# Designing a minibinder against a Roadblock/LAMTOR2 domain

A leucine on a target loop stood out at this site, lying against side chains from two different strands of the starting binder. The target was a Roadblock/LAMTOR2 domain-containing protein from an unclassified Amoebophrya, and the binder was an 89-residue miniprotein.

Target sequence: MTDIFTYMDKLVAETDGLRSIAVADRDGVAVLRAPQAANLQMSDLQSEQILTTIFSLTTDQTTKVKLLGNCRSICLMHDDATVLQGNFGPLVITLNAQRQCHIAELTEVLQDLKEVLSQAKEVIAREIDNW

Starting binder: SKKKRKEVEIDFENGDKIKIIMDFDYDDDDLDVKVTVTVNGEEVPFDVEPSLLKILIALVVGEDKEIKMVLVTEFIKKLTLILKELEKN

Predicted complex (target, then binder):
């Protein structure tokens, strides 16, 4: 799996209901995104940054409750979307899906993506420019 | 009537889950808000304070994404304090 961009584009295309994947730092600056080929509008970029910031703040707050430990993922089901977010090292993965998309399916996608990204983490660490 | 549901599910590395269900029911300018909080499937007591209710109403009716982000952050801060208080019991 040497071409992470092609894998992510394929993952979005083949997962029914999945609209986009973004991998970003905790400030919301995207490192990887799918689909890559689309011209993103400013509203789409703002939404990615907002969602990443919410995840970061929420995980920071819940870590303060000793009983709970570290947050693994957050799922937001609202309006016309289901959004699943999780940590990957210092990065945040955000899956944006249609409201009807099942959480269990998104959770599998998140786990599969994490495994592929683990194999590609050296490439990710070196190359950040083209988002 | 118009009904909206917003759900947040938080999974933790130790296997614990918190689920927050917010049900909004609009009827002729009346807004009913019901908040259900569960920890590992068991409902916990959760009183909606007036300041928290204001945040929830603004999340439903607001259109400004930046304001919504601030409101979500304030909601999570208040929820964390409530959960921390329950931890002491």
């Amino acid at each position: 799996m040497t071409d992470i961009f092609t894998y992510m584009d394929k993952l979005v295309a083949e997962t029914d209901g999945l609209r986009s994947i973004a991998v970003a730092d905790r400030d919301g600056v995207a490192v990887l995104r799918a689909p890559q080929a689309a011209n993103l509008q400013m509203s789409d970029l703002q939404s990615e940054q907002i969602l990443t910031t919410i995840f970061s703040l929420t995980t920071d707050q819940t870590t303060k409750v000793k009983l709970l430990g570290n947050c693994r993922s957050i799922c937001l089901m609202h309006d016309d979307a289901t959004v699943l977010q999780g940590n990957f090292g210092p990065l945040v993965i955000t899956l944006n899906a249609q409201r009807q998309c099942h959480i269990a399916e998104l959770t599998e996608v998140l786990q599969d993506l994490k495994e592929v990204l683990s194999q590609a983490k050296e490439v990710i660490a070196r190359e950040i420019d083209n988002w | 009537s118009k009904k909206k549901r917003k759900e947040v599910e938080i999974d933790f590395e130790n296997g614990d889950k918190i689920k927050i269900i917010m049900d909004f029911d609009y009827d002729d300018d009346d807004l009913d808000v019901k908040v259900t909080v569960t920890v590992n499937g068991e409902e916990v007591p959760f009183d909606v304070e007036p300041s928290l209710l204001k945040i929830l109403i603004a999340l439903v009716v607001g259109e400004d994404k930046e304001i919504k982000m601030v409101l979500v952050t304030e909601f999570i801060k208040k929820l964390t304090l409530i959960l921390k208080e329950l931890e002491k019991n």

That leucine was target L68. The binder's first strand paired with the target strand spanning R72 to M77, while its second helix lay along the target helix carrying I50, I54 and Q61. Every structure and outcome here came from computational prediction, and none was measured. Each variant was built on the current lead and compared with it.

## 1. E13R/I18S/K84R

E13R/I18S/K84R ranked far worse and was dropped. In the starting binder, E13 made a backbone hydrogen bond with target N70 and lay against target R72, I18 rested on target L68, and K84 only grazed the target. The variant could not be placed reliably. Serine may have left L68 less covered, and arginine beside R72 could have been repelled, but neither substitution was tested alone.

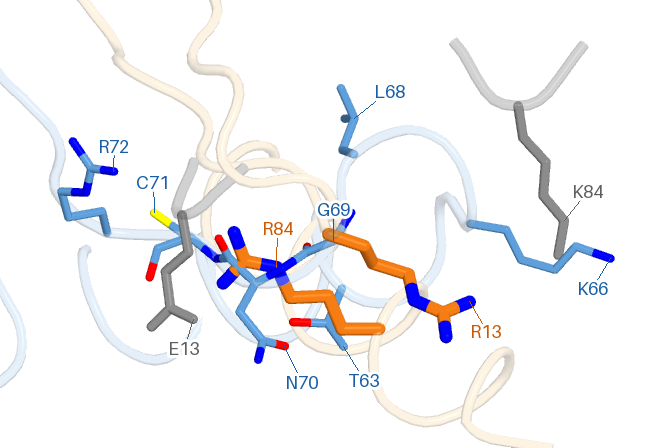
E13R and K84R overlaid on the earlier pose near target K66, N70 and R72, with old side chains gray, new ones orange and target residues blue. Here and below, any dashes link polar atoms that lie close in one sampled model; the description keeps to bonds found in a majority of the models.

## 2. E7A/F12E

E7A/F12E was expected to reduce affinity sharply, so the starting design stayed. Binder E7 had paired with and leaned on target M77, while F12 sat among target T62, L68, N70 and C71. No trustworthy pose emerged. Both substitutions removed packing surface, but the damage could not be assigned to either one.

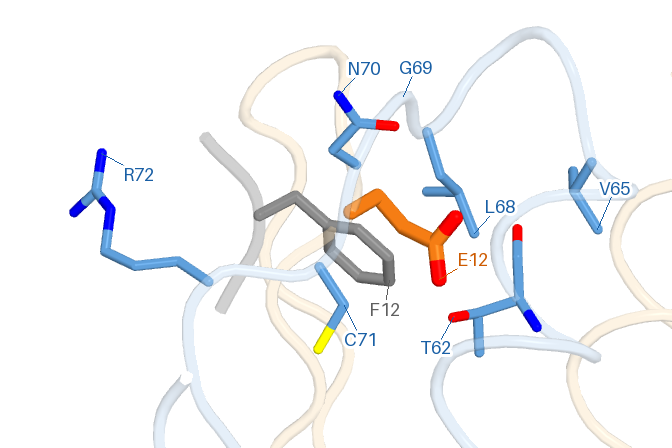
F12E overlaid on the earlier pose, with target T62, L68, N70 and C71.

## 3. E87Q

E87Q was predicted to be harmless but no better, and was not kept. The binder's glutamate had touched target K66 and L67 and hydrogen-bonded to the L67 backbone. Glutamine lost that bond and lay against target V65 and L67, suggesting that neither the charge nor the bond was essential.

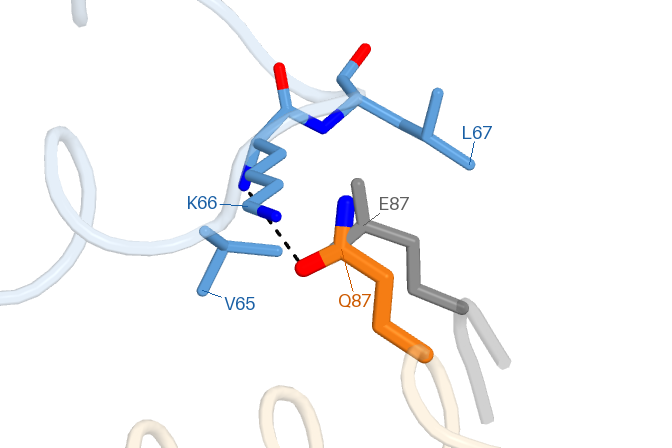
E87Q beside target V65, K66 and L67.

## 4. E13Q/N14D/I76H

The predicted effect of E13Q/N14D/I76H was negative, and the lead was unchanged. Binder E13 and N14 had hydrogen-bonded to the target backbone at N70 and L68, and I76 had rested on target T58 and Q61. The variant's placement was uncertain. Aspartate lacks asparagine's side-chain hydrogen-bond donor, and histidine is more polar than isoleucine, so either could have contributed.

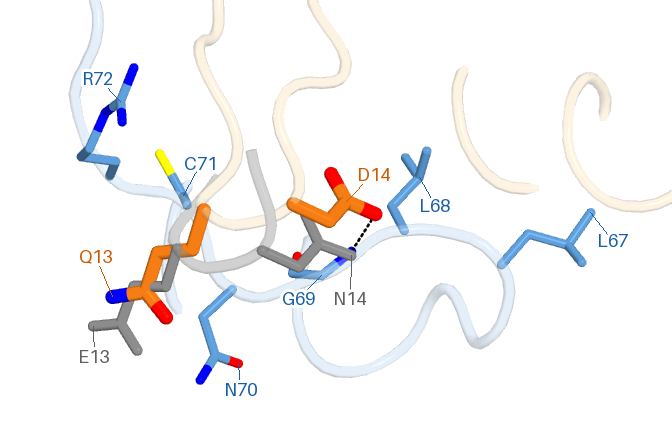
E13Q and N14D near target L68, N70 and R72.

## 5. E13S/N14M

E13S/N14M ranked level with the lead and was set aside. Binder S13 kept the backbone pairing with target N70 and added a hydrogen bond there, but no longer reached target R72. M14 bonded to target L68 through its backbone and lay against it, while binder I18 lost that contact. This binder loop apparently tolerated quite different side chains when its backbone stayed engaged.

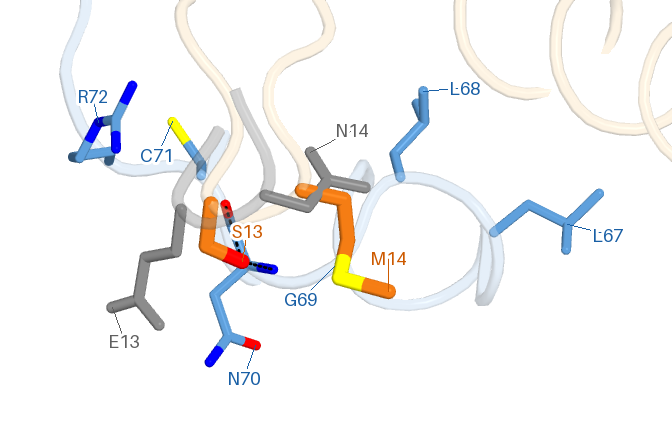
E13S and N14M beside target L68, N70 and R72.

## 6. E9L/E66N/T80F

E9L/E66N/T80F was expected to enhance affinity and became the current lead. Binder position 9 kept its backbone pairing with target C75. N66 reached target I50, where glutamate had made no lasting contact. T80 had touched target Q61, whereas F80 extended to target T62, V65 and L68. Binder K68 also gained a salt bridge to target D79, though a few helix contacts were lost.

An aromatic ring covering that largely nonpolar patch was a plausible source of the gain, but the substitutions were not separated.

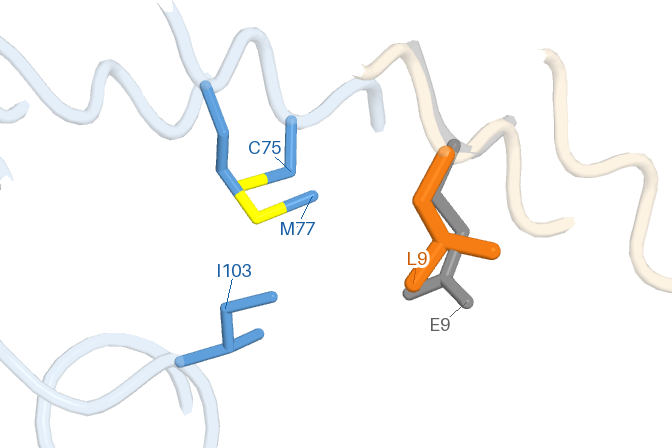
E9L with target C75, M77 and I103.

## 7. K6W

K6W ranked better and was carried forward. The binder's lysine had touched target H78 and formed a salt bridge with target D79. Tryptophan lay against both and hydrogen-bonded to D79. As the only substitution, it accounted for the improvement, probably because the indole offers a broad packing face while its NH can still donate to a carboxylate.

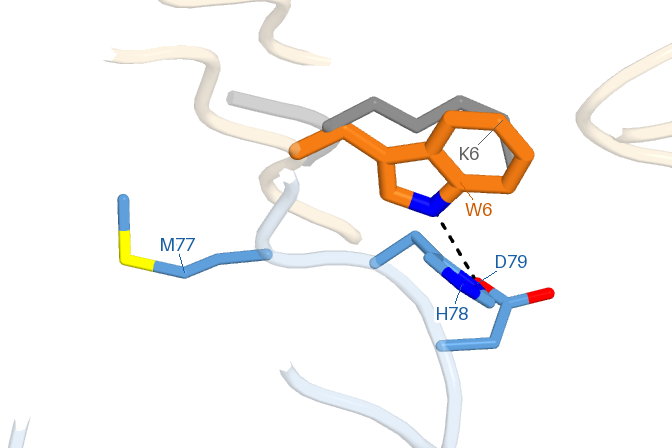
K6W beside target M77, H78 and D79.

## 8. W6H/E7L/D16M

W6H/E7L/D16M made no appreciable predicted difference and was not adopted. Binder H6 retained the contact with target H78 and the hydrogen bond to target D79, but packed less widely. L7 engaged target M77 as glutamate had, and M16 settled on target L67, which aspartate had only brushed. A smaller ring seemed acceptable at position 6, unless its partners masked a loss.

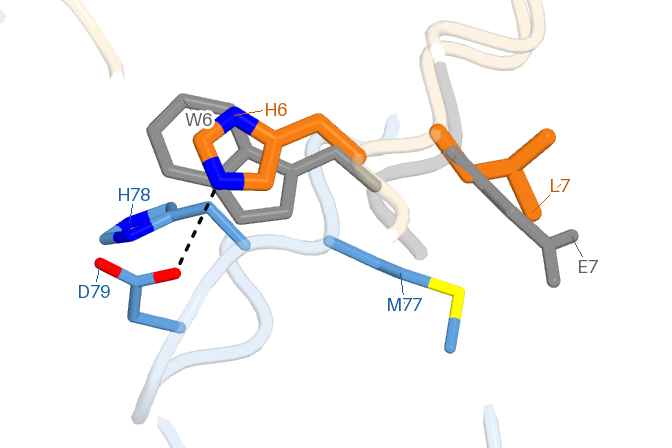
W6H and E7L along target M77, H78 and D79.

## 9. I10F/N66I/M69L

I10F/N66I/M69L ranked about the same, leaving the lead in place. Binder F10 added target T58 and T62 to the existing contact with target I74. I66 gave up asparagine's hydrogen bond to target S47 and its contact with target I50. Binder position 69 shifted from target L51, I54 and H78 to T53 and I54, and the salt bridge from binder K68 disappeared. Gains and losses may have cancelled.

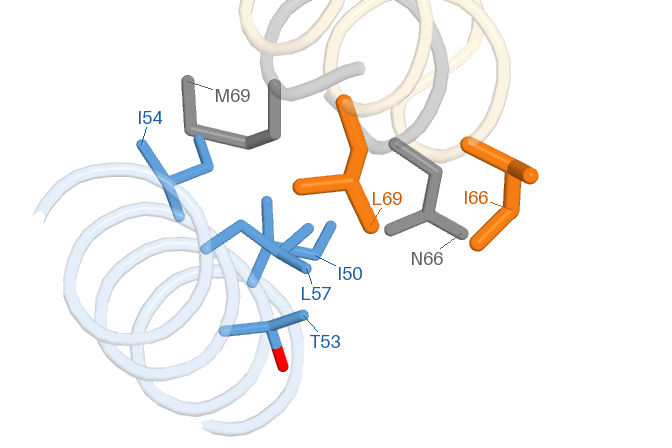
M69L and N66I near target I50, T53 and I54, with the old binder overlaid on the new pose.

## 10. D11S/N66K/F80I

The predicted effect of D11S/N66K/F80I was neutral, so it was passed over. Binder S11 preserved the backbone pairing with target R72 and S73 but lost aspartate's salt bridge to R72. K66 hydrogen-bonded to target Q46 instead of S47 and still touched target I50. I80 sat on target Q61 and T62 without reaching target L68. Position 80 evidently did not have to be aromatic in this combination.

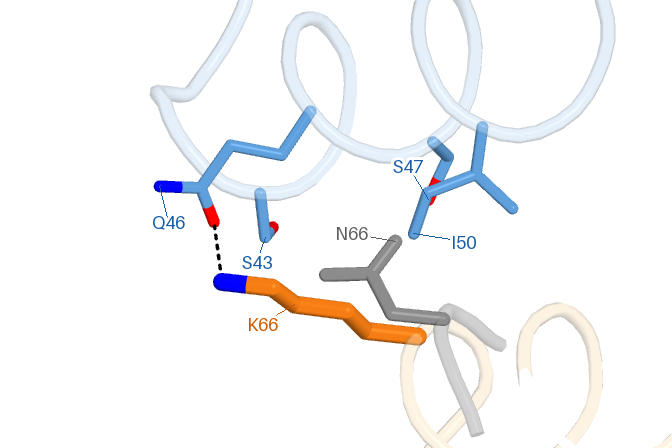
N66K among target S43, Q46, S47 and I50.

## 11. F12K

F12K was expected to hurt binding and was rejected. The binder's lysine still touched target L68, N70 and C71 and gained a hydrogen bond to the target G69 backbone, but it lost phenylalanine's contact with target T62. Binder E87 also lost its bond to target L67. A long, flexible, positively charged side chain probably fitted this niche less well than the ring.

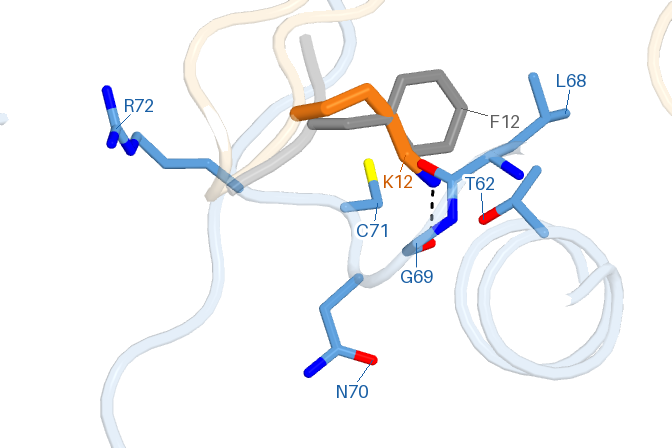
F12K among target T62, L68, G69, N70 and C71.

## 12. K4R/E7I/F12D

K4R/E7I/F12D ranked on a par with the lead and was not retained. Binder R4 lost lysine's salt bridge to target D79, and I7 maintained the contacts with target M77. D12 gave up phenylalanine's packing and instead touched target G69 and hydrogen-bonded to its backbone. Meanwhile, binder L9, I10 and D16 picked up target C75, T58 and L68, respectively.

Those additions may have compensated, but the contacts did not clearly explain why aspartate was tolerated when the glutamate and lysine variants fared badly.

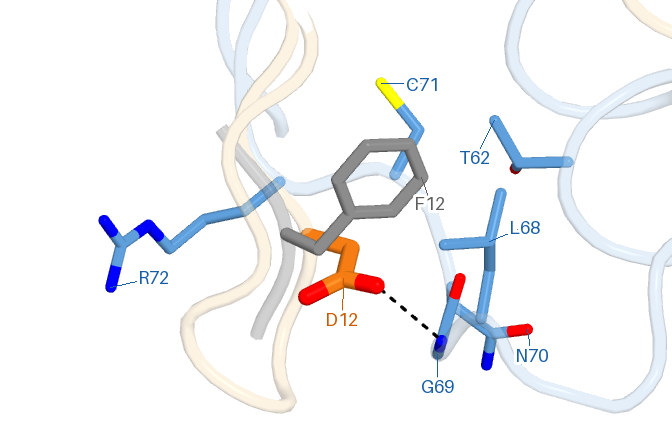
F12D near target T62, L68, G69 and N70.

## 13. D11S/K77I/F80W

D11S/K77I/F80W was expected to leave affinity unchanged, and the lead stood. Binder S11 again kept the strand pairing without the salt bridge to target R72, and I77 touched target Q61 as lysine had. W80 added target V65 to the T62 and L68 contacts, but binder E87 lost its hold on that target loop. The larger ring fitted without any net benefit.

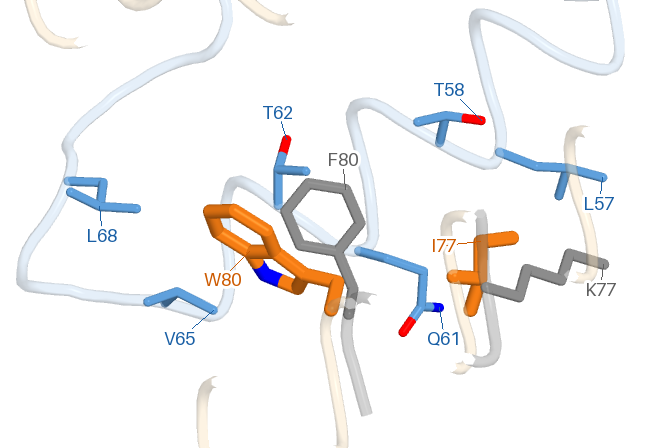
F80W and K77I against target Q61, T62, V65 and L68.

## 14. I76M/K84Q

I76M/K84Q was predicted to neither help nor harm, and was left behind. Binder M76 rested on target T58 just as isoleucine had, consistent with a position that accepts aliphatic or similar nonpolar side chains. Q84 touched target K64 and hydrogen-bonded to its backbone, where lysine had hardly made contact. That extra bond did not translate into a better rank.

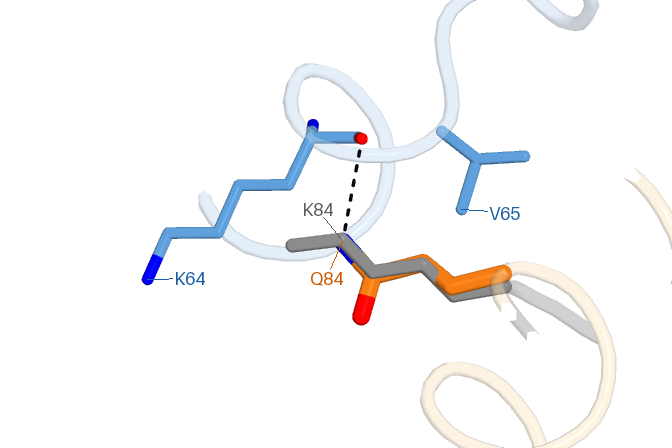
K84Q beside target K64 and V65.

## 15. M69L/K84E

M69L/K84E ranked far better and took over as the current lead. Binder M69 had touched target L51, I54 and H78, whereas L69 sat among target S47, I50, L51 and I54, all on one helix. E84 came against target K64, replacing a like charge with an opposite one, although no salt bridge was seen. Binder K65 gained contact with target S43, and N66 added hydrogen bonds to target S43 and Q46.

The two helices appeared to seat more closely. M69L had brought no net gain in variant 9, where N66 was also replaced, so the benefit may have depended on N66, on E84 or on both.

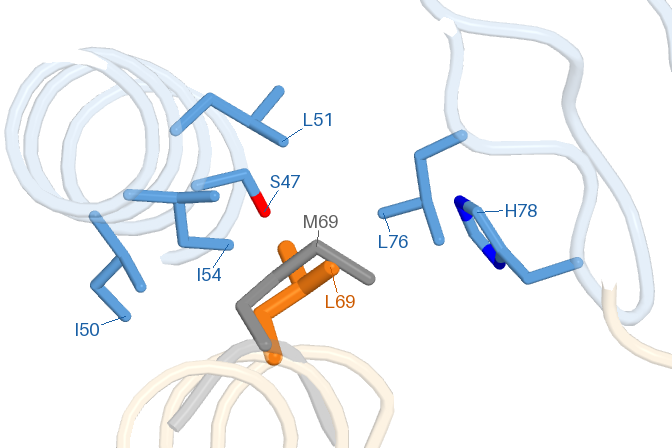
M69L among target S47, I50, L51, I54 and H78.

## 16. E7I/D11T/L81D

E7I/D11T/L81D was predicted to be helpful and became the new lead. Binder I7 held the same contacts with target M77. T11 kept the strand pairing and the hydrogen bond to target S73, and added one to the S73 backbone. D81 formed a salt bridge with target K64, which leucine had scarcely reached.

Isoleucine and threonine are beta-branched and generally suit strands, while aspartate complements lysine. Any of these could have helped, although E7I had also appeared in the neutral variant 12.

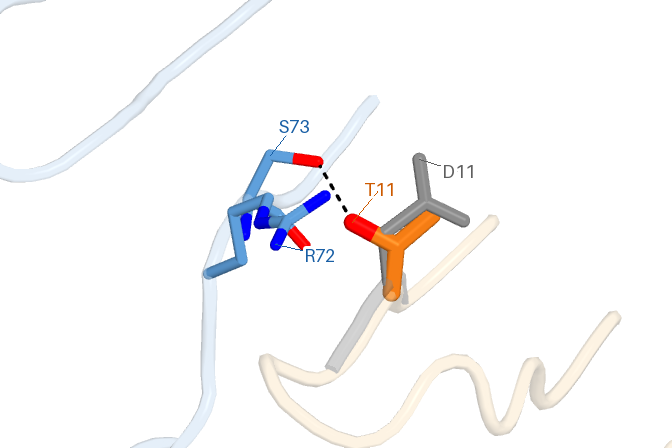
D11T beside target R72 and S73.

## 17. V72W/F80Y

V72W/F80Y was expected to hurt binding severely and was discarded. Binder V72 had rested on target I54, but tryptophan contacted target L76 instead, and binder W6 lost its own contact with L76. Y80 touched target T58 and Q61 rather than Q61 and T62. Binder I10 also lost target T58, and T11 lost its added bond to target S73.

Tryptophan may have crowded the space between the binder's helix and strand, though the tyrosine hydroxyl could also have been at fault.

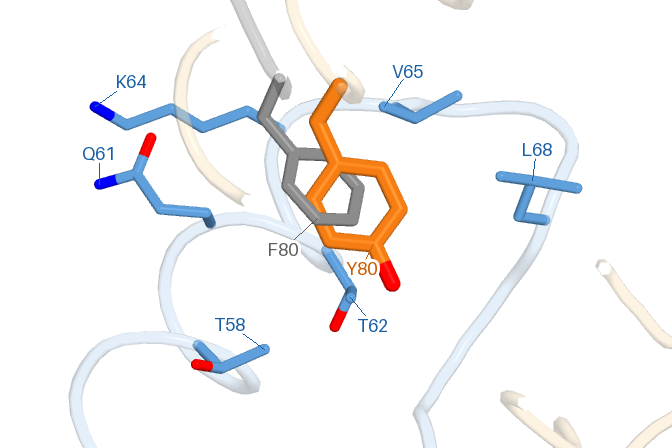
F80Y near target T58, Q61 and T62.

## The final design and what the target favors

The best design overall was variant 16, carrying K6W/E7I/E9L/D11T/E66N/M69L/T80F/L81D/K84E. It ranked far better than the start, and its interface was predicted with confidence.

Final binder: SKKKRWIVLITFENGDKIKIIMDFDYDDDDLDVKVTVTVNGEEVPFDVEPSLLKILIALVVGEDKNIKLVLVTEFIKKLFDILEELEKN

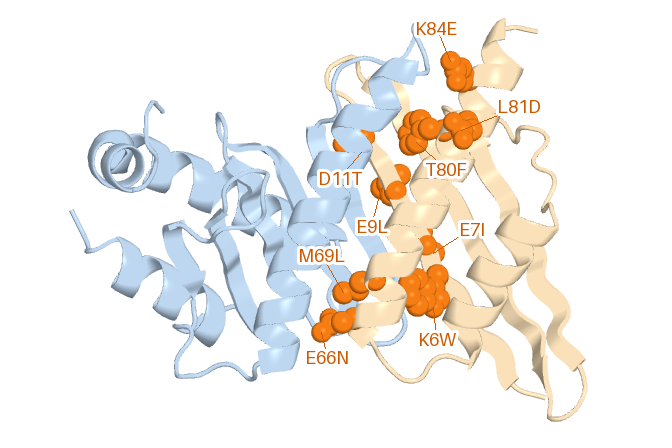
The final complex, with the target pale blue, the binder pale orange and side chains that differ from the start as orange spheres.

The predictions favored a binder strand whose backbone, from positions 7 to 13, paired with target M77 through N70. Side chains along it were fairly interchangeable, with isoleucine at 7 and threonine at 11 in the best design. Position 6 favored a ring able to donate a hydrogen bond to target D79, and tryptophan there was the only improvement shown in isolation. Phenylalanine remained the safest choice at 12, against target T62, L68 and C71, although aspartate passed in one combination.

On the binder helix, the predictions favored a polar residue at 66 for target S43, Q46 and S47, followed by nonpolar L69, V72 and I76 along target I50 to T58. Position 80 accepted phenylalanine, isoleucine or tryptophan near target T62. Acidic residues at 81 and 84, facing target K64, each arrived in an improved combination.

The clearest substitution to avoid was lysine at binder position 12. The predictions also disfavored E7A/F12E, V72W/F80Y, E13R/I18S/K84R and E13Q/N14D/I76H, though only as combinations, with no single member shown to be responsible.